The nanobody covered a largely helical surface of an antitoxin VbhA domain-containing protein from Sphingobium. This surface ran from the N-terminus along the first helix and onto neighbouring helices, mixing tryptophans and other nonpolar side chains with glutamines and charged residues. All structures and effects described here were computed rather than measured, with each effect judged by comparing modelled interfaces.

Target sequence: MPLSDWELWACAQQVIKQHGAKAPLHLASRIGELATAGDLDGVQTWKAIAERVDQLMDYRAGRPLSKQ

Starting nanobody, numbered sequentially rather than by an antibody scheme: QVQLQESGGGLVQPGGSLRLSCAASGSTSSIIAMGWYRQAPGKQREQVATIGNFGTTNYADSVKGRFTISRDNAKNTVYLQMNSLKPEDTAVYYCNALVNSPSGRLYHSWGQGTQVTVSS

Modelled complex:
Amino acid sequence: MPLSDWELWACAQQVIKQHGAKAPLHLASRIGELATAGDLDGVQTWKAIAERVDQLMDYRAGRPLSKQ
Amino acid sequence: QVQLQESGGGLVQPGGSLRLSCAASGSTSSIIAMGWYRQAPGKQREQVATIGNFGTTNYADSVKGRFTISRDNAKNTVYLQMNSLKPEDTAVYYCNALVNSPSGRLYHSWGQGTQVTVSS
């Protein structure tokens, strides 16, 4: 069962709480490990979490959340 | 591993109240969120209420204003206070936890379910 949008945001908040400014490095390492293990569903899920972490970190830095 | 133990289900008249409890044990520090889902006969399982580690909550529209999820962190227990119960609330209620394992796998742990029946 895929994670809901609410759950993906809950995960993103937890990653930032635990890793702070190193959250992008942690996420890249986790995605790499899952890819090496062949866990494609895990890769997809963690990429969705990483997108939300990027948005939260851009918001905290004062950048608009809806702009690329 | 995370284990979930539900309690508090039963038979109640319309307009009545019940309080469900779900105690988590095992690797509880790996829990990201907990909540309640329900499944009525012939229907898909649906989210009822969830609560995160930082106190944020989410409710299904059909239960807003009637149900309240809360958490006792010292006991690793979540509660669902169900007020103004209706026959439509009749279902098996499942406790759920979203768990981030040490290996990085995200998964849901489920309780066994507790029956709630709202009938005259």

At the start, binder A33, T50 and N58 lay against target W6, while I32, N53 and F54 covered the target helix from A10 to K17. In CDR3, N100 hydrogen-bonded to target R30, R105 paired with target D39, and L98 and L106 added nonpolar contact. Binder H108 and W110 met target M1. Each mutant was made from the running best and compared with it.

The first mutant, N100L/P102W, was predicted to weaken binding greatly. It removed the amide that bonded to target R30 and put a bulky ring at a CDR3 position with no consistent contact. The complex could not be modelled reliably, so contacts could not show which edit was responsible.

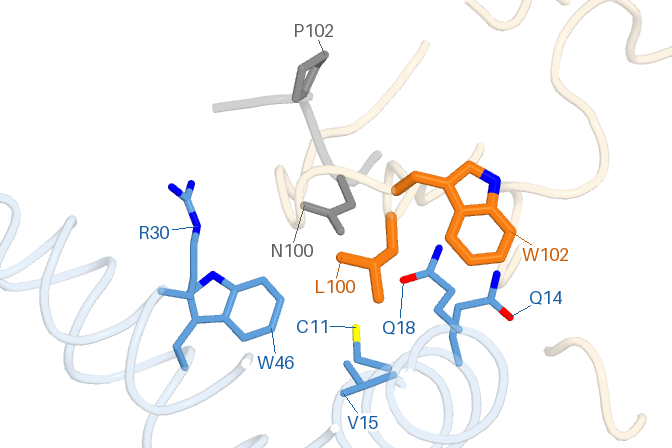
N100L/P102W is shown near target Q14, Q18, R30 and W46, with old side chains in gray, new ones in orange and target residues in blue. These views use one predicted model apiece and draw its polar contacts as dashes; a bond that most other predictions lack is treated as absent in the text.

N100L/G104L strengthened predicted binding and became the running best. The nanobody shifted, and L100 traded the bond to target R30 for packing against C11, Q14 and W46, plus a backbone hydrogen bond to Q18. Where G104 had offered only a backbone bond to target W46, L104 nestled among V15, H26, L27, R30 and W46, its backbone bonding to R30. The leucines probably buried a hydrophobic patch that asparagine and glycine had left underused.

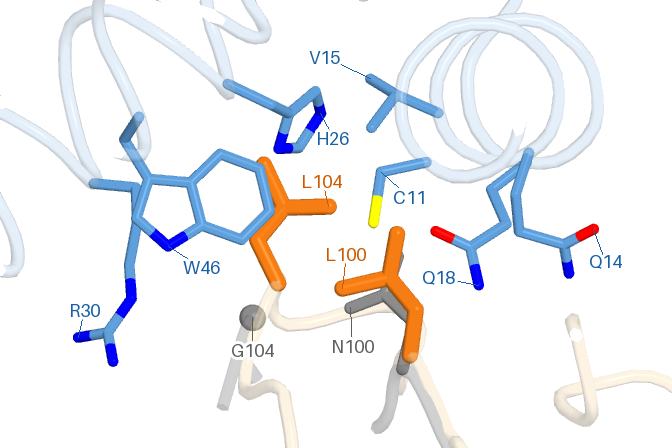
G104L/N100L is shown with the old binder laid onto the new pose, near target C11, V15, H26, R30 and W46.

With both leucines carried forward, P102L/L106Y was predicted to weaken binding. L102 kept the backbone bond to target H19 and added contact with Q18. Y106 still touched target L3 but left C11 for T45 and W46. The new contacts brought no net benefit, perhaps because proline had helped shape the loop or because leucine fitted better beside target C11.

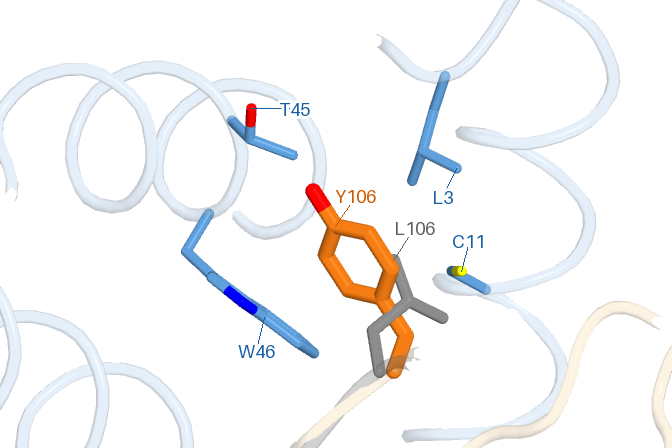
L106Y is shown with target L3, C11, T45 and W46.

L100I/S101Y also lowered predicted affinity. I100 retained target C11, W46 and the backbone bond to Q18 but lost Q14, while Y101, like the serine, only grazed Q18. Some packing appeared elsewhere, but binder R105 lost a salt bridge that it made to target E33 in the running best. Branching next to the backbone may have suited position 100 less well.

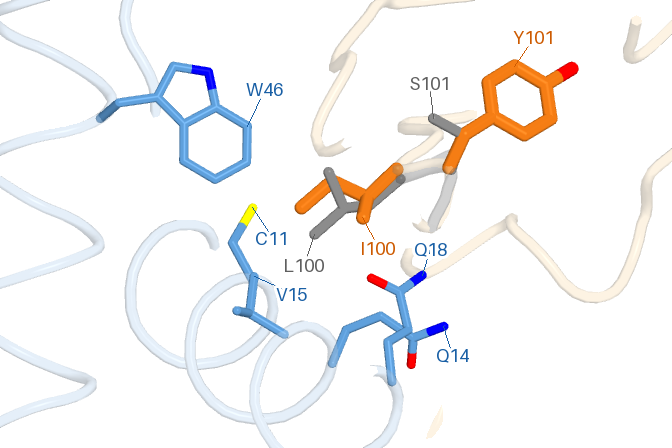
L100I/S101Y is shown with target C11, Q14, V15, Q18 and W46.

For L100T/S101Y, the prediction was much weaker binding, and no dependable placement of the nanobody emerged. This mutant differed from the previous one only in having threonine instead of isoleucine. Since both are beta-branched, the further decline suggested that position 100 needed nonpolar bulk.

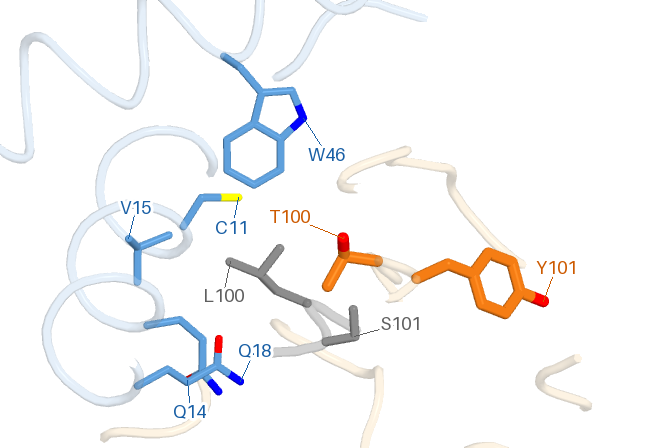
L100T/S101Y is shown beside target C11, Q14, V15, Q18 and W46.

The charged pair L100D/S101R was predicted to weaken binding. D100 formed a salt bridge with target R30 but gave up the leucine's packing, and R101 found no lasting partner. The nanobody moved, losing the backbone bonds from S29 to target Q14 and from P102 to target H19. The ion pair apparently could not repay those losses.

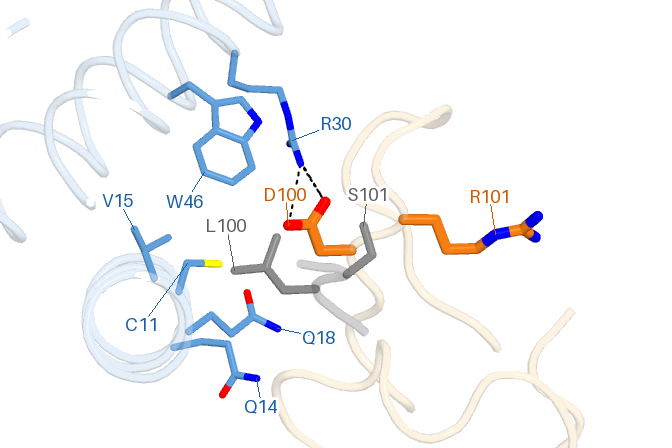
L100D/S101R is shown with target C11, Q14, Q18, R30 and W46.

I51F/S101L left predicted binding essentially unchanged and was not kept. Neither side chain at position 51 engaged the target consistently, and L101 merely brushed target Q18, although binder P102 gained contact there. Extra hydrophobic bulk seemed to offer little where it had no surface to cover.

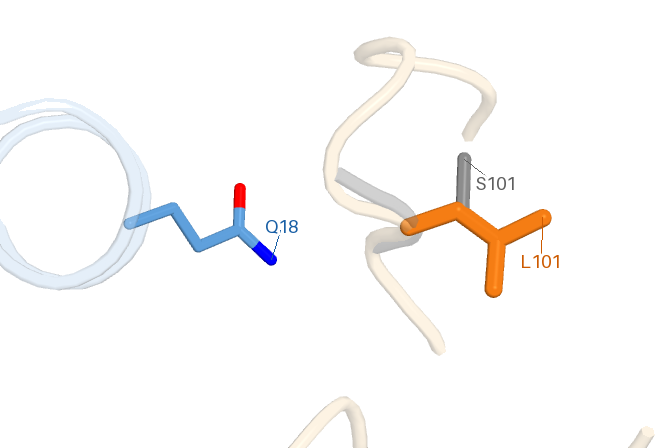
S101L is shown next to target Q18.

S29L/F54T likewise made no appreciable difference to predicted binding, so the running best stood. Binder residue 29 bonded to target Q14 through its backbone, which leucine could do as well as serine. T54 lost most of the phenylalanine's contact with target Q13, suggesting that this contact was worth little.

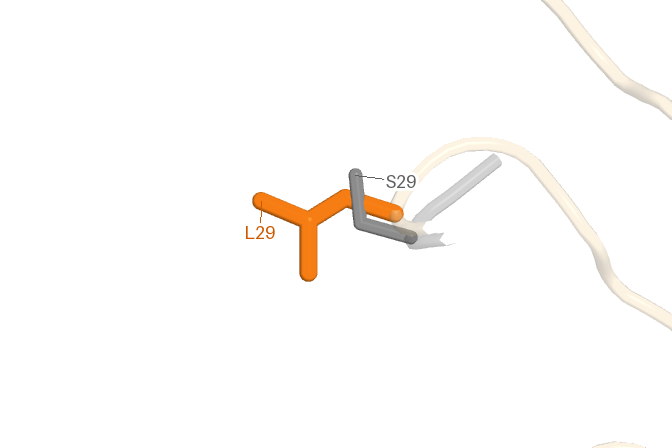
S29L is shown with no target residue close enough to be drawn.

L100M/L104G sharply weakened predicted binding. M100 still covered target C11, Q14 and W46 and even reached V15, though without the backbone bond to Q18. G104 was left skimming target H26, R30 and W46, and the backbone bonds from binder S29 and P102 disappeared. Emptying the space around position 104 was the likelier cause, but methionine may have contributed.

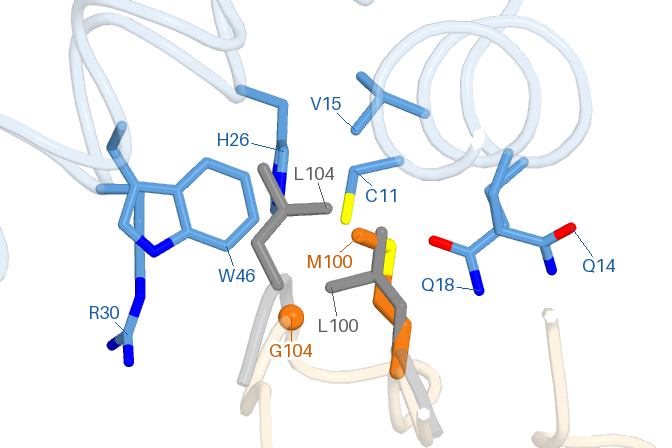
L100M/L104G is shown with target C11, Q14, V15, H26, R30 and W46.

With P102N/L104F, binding was again predicted to be far weaker. F104 kept all the leucine's partners and added target H19, but N102 lacked the proline's backbone bond to that histidine. Binder L100 also came off target C11, and R105 off target E33. A larger ring, a more flexible loop, or both may have unsettled CDR3.

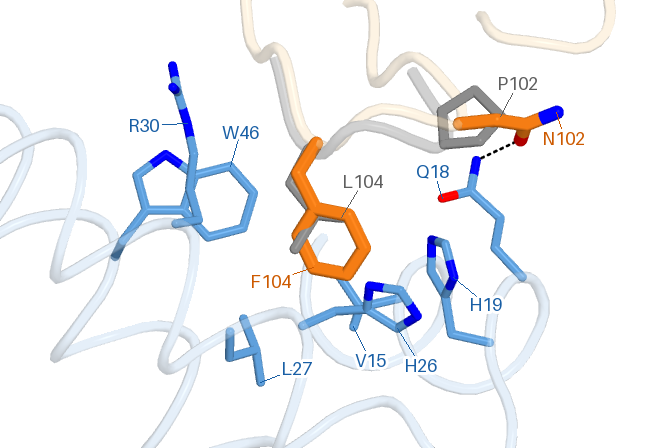
L104F/P102N is shown with target V15, H19, H26, L27, R30 and W46.

N58Q/L106A brought a large drop in predicted affinity. The longer Q58 packed against and hydrogen-bonded to target W6, which N58 had scarcely reached in the running best. A106, however, lost the leucine's hold on target L3 and C11. Uncovering that nonpolar surface plausibly outweighed anything gained in CDR2.

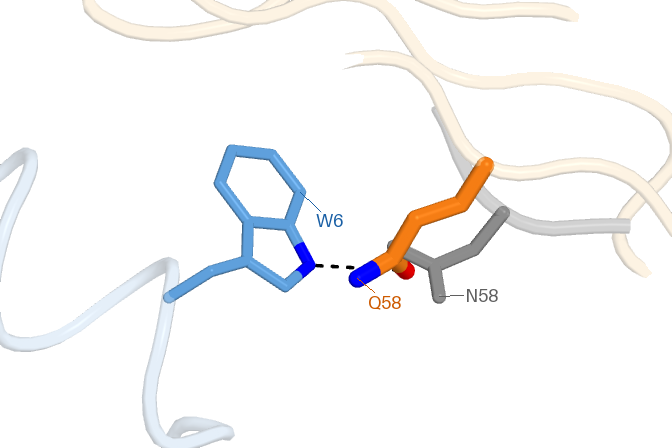
N58Q is shown beside target W6.

G52F/S101T was predicted to strengthen binding, and both edits entered the running best. G52 had hardly met target W6, whereas F52 lay against both W6 and E7. Binder F54 also gained contact with that tryptophan as A33 lost it. T101 stayed at the fringe of target Q18, so the new aromatic packing was the more likely source of the gain, though it was not tested alone.

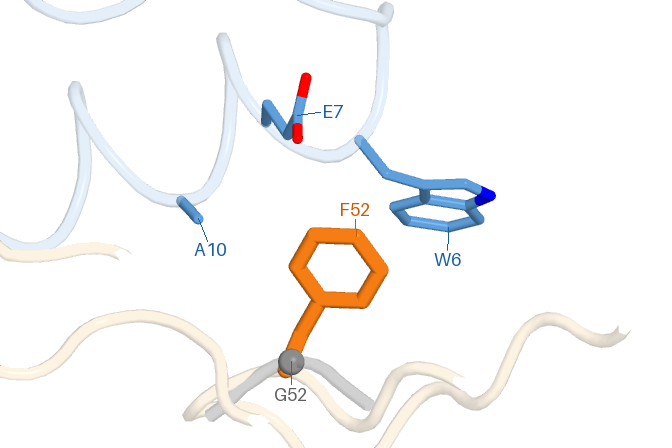
G52F is shown with target W6, E7 and A10.

On this background, S30T/L104W weakened predicted binding severely. T30, like the serine, made only glancing contact with target Q14 and Q18. W104 reached target H19 as well as the leucine's partners but lost the backbone bond to R30, and neighbouring R105 parted from target R30 and E33. The indole was probably too large to let the loop sit as before.

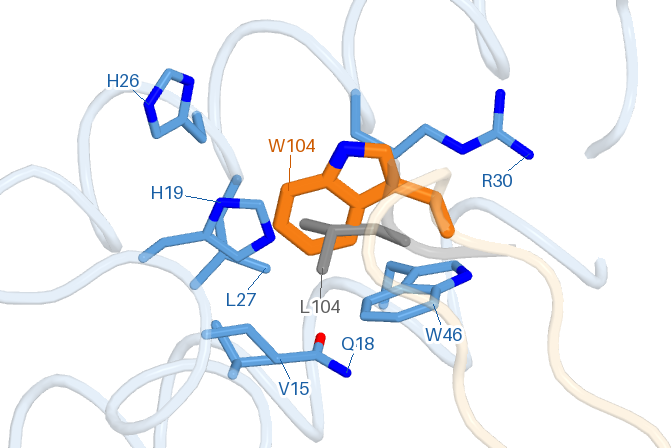
L104W is shown among target V15, H19, H26, L27, R30 and W46.

R105Q/H108R gave stronger predicted binding and became the running best. R105 had paired with target E33 but also pressed against the like-charged R30. Q105 gave up the salt bridge and hydrogen-bonded to that arginine instead. H108 had by then no stable contact, whereas R108 formed a salt bridge with target E7 and lay against M1. Binder Y37 and W110 also closed onto target M1, and L98 onto target L3. Better charge matching at either position could explain the gain.

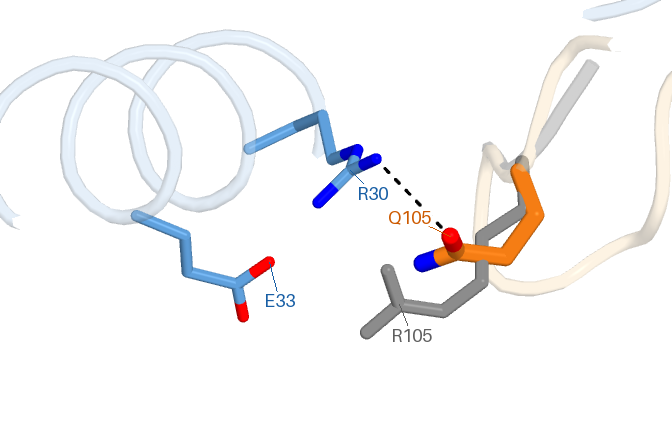
R105Q is shown with target R30 and E33.

F52L/F54Y was predicted to weaken binding. In the running best, F52 spanned target W6, E7 and A10, and leucine kept W6 and A10 but missed E7. Y54 left target Q13 and only just reached K17. A flat ring may have covered this part of the helix better than leucine did, although the tyrosine could have shared the cost.

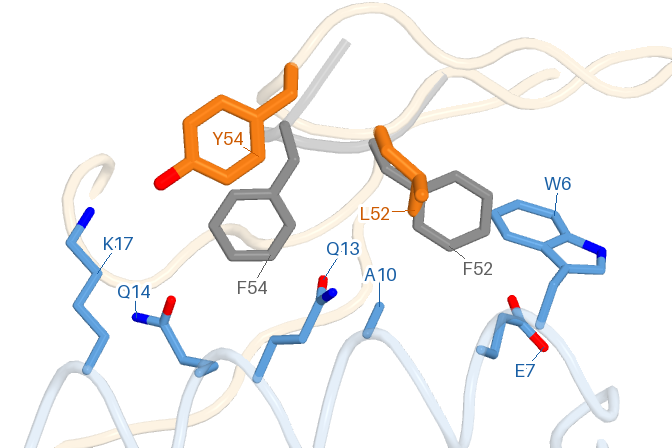
F52L/F54Y is shown with target W6, E7, A10, Q13 and K17.

The double reversion F52G/Q105R reduced predicted affinity. G52 retained only a trace of contact with target W6, which binder A33 touched once more. R105 regained its salt bridge to target E33, along with its closeness to the positive R30. This fitted the earlier readings of both positions without separating their contributions.

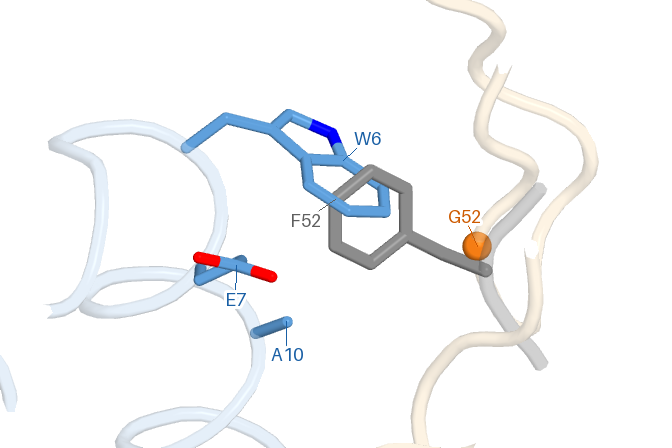
F52G is shown beside target W6, E7 and A10.

Another pair of reversions, L104G/R108H, was predicted to weaken binding greatly. G104 preserved the backbone bond to target R30 but none of the leucine's packing, and H108 stayed on target M1 without the salt bridge to E7. Binder Q105 lost its bond to target R30, while Y37 and W110 withdrew from target M1. Both ends of the CDR3 contact surface appeared to have loosened.

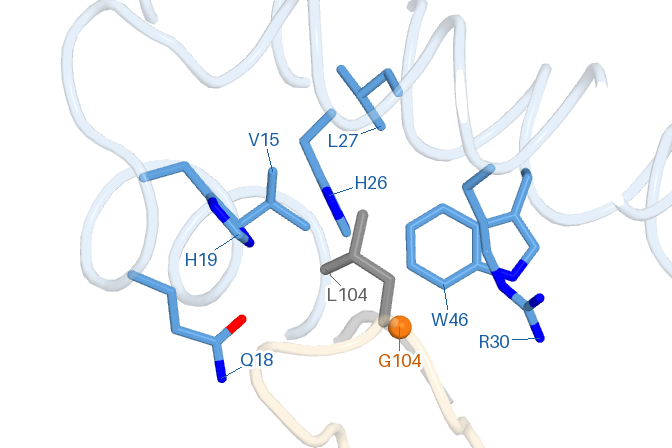
L104G is shown with target V15, H26, L27, R30 and W46.

The best design overall was G52F/N100L/S101T/G104L/R105Q/H108R. It was predicted to bind far more strongly than the starting nanobody, and its interface was modelled with confidence.

Final sequence: QVQLQESGGGLVQPGGSLRLSCAASGSTSSIIAMGWYRQAPGKQREQVATIFNFGTTNYADSVKGRFTISRDNAKNTVYLQMNSLKPEDTAVYYCNALVLTPSLQLYRSWGQGTQVTVSS

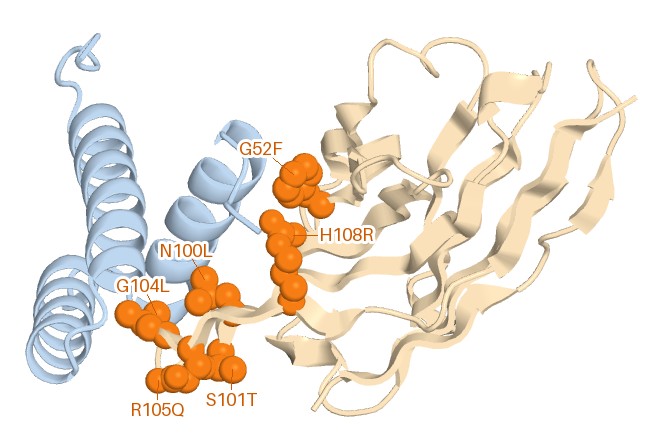
The whole final complex is shown with the target in pale blue, the binder in pale orange and the side chains that differ from the start as orange spheres.

Taken together, the predictions favored a CDR3 that laid leucines on the target's nonpolar surface: L100 against C11, Q14 and W46, L104 among V15, H26, L27, R30 and W46, and L106 across L3 and C11. They also favored phenylalanine at binder position 52 over target W6, neutral glutamine at 105 beside target R30, and arginine at 108 facing target E7. Because edits came in pairs, these individual preferences remained inferences.

Size seemed to matter most at binder position 104, where every mutant that replaced leucine with glycine or an aromatic residue fared far worse. The predictions also argued against polar or beta-branched residues at 100, alanine or tyrosine at 106, replacing P102, and placing a positive charge beside target R30. Extra bulk at binder positions 29, 51 and 101 showed no benefit. What the models favored was nonpolar bulk sized to the available surface, with the loop's backbone hydrogen bonds intact and the surrounding charges matched.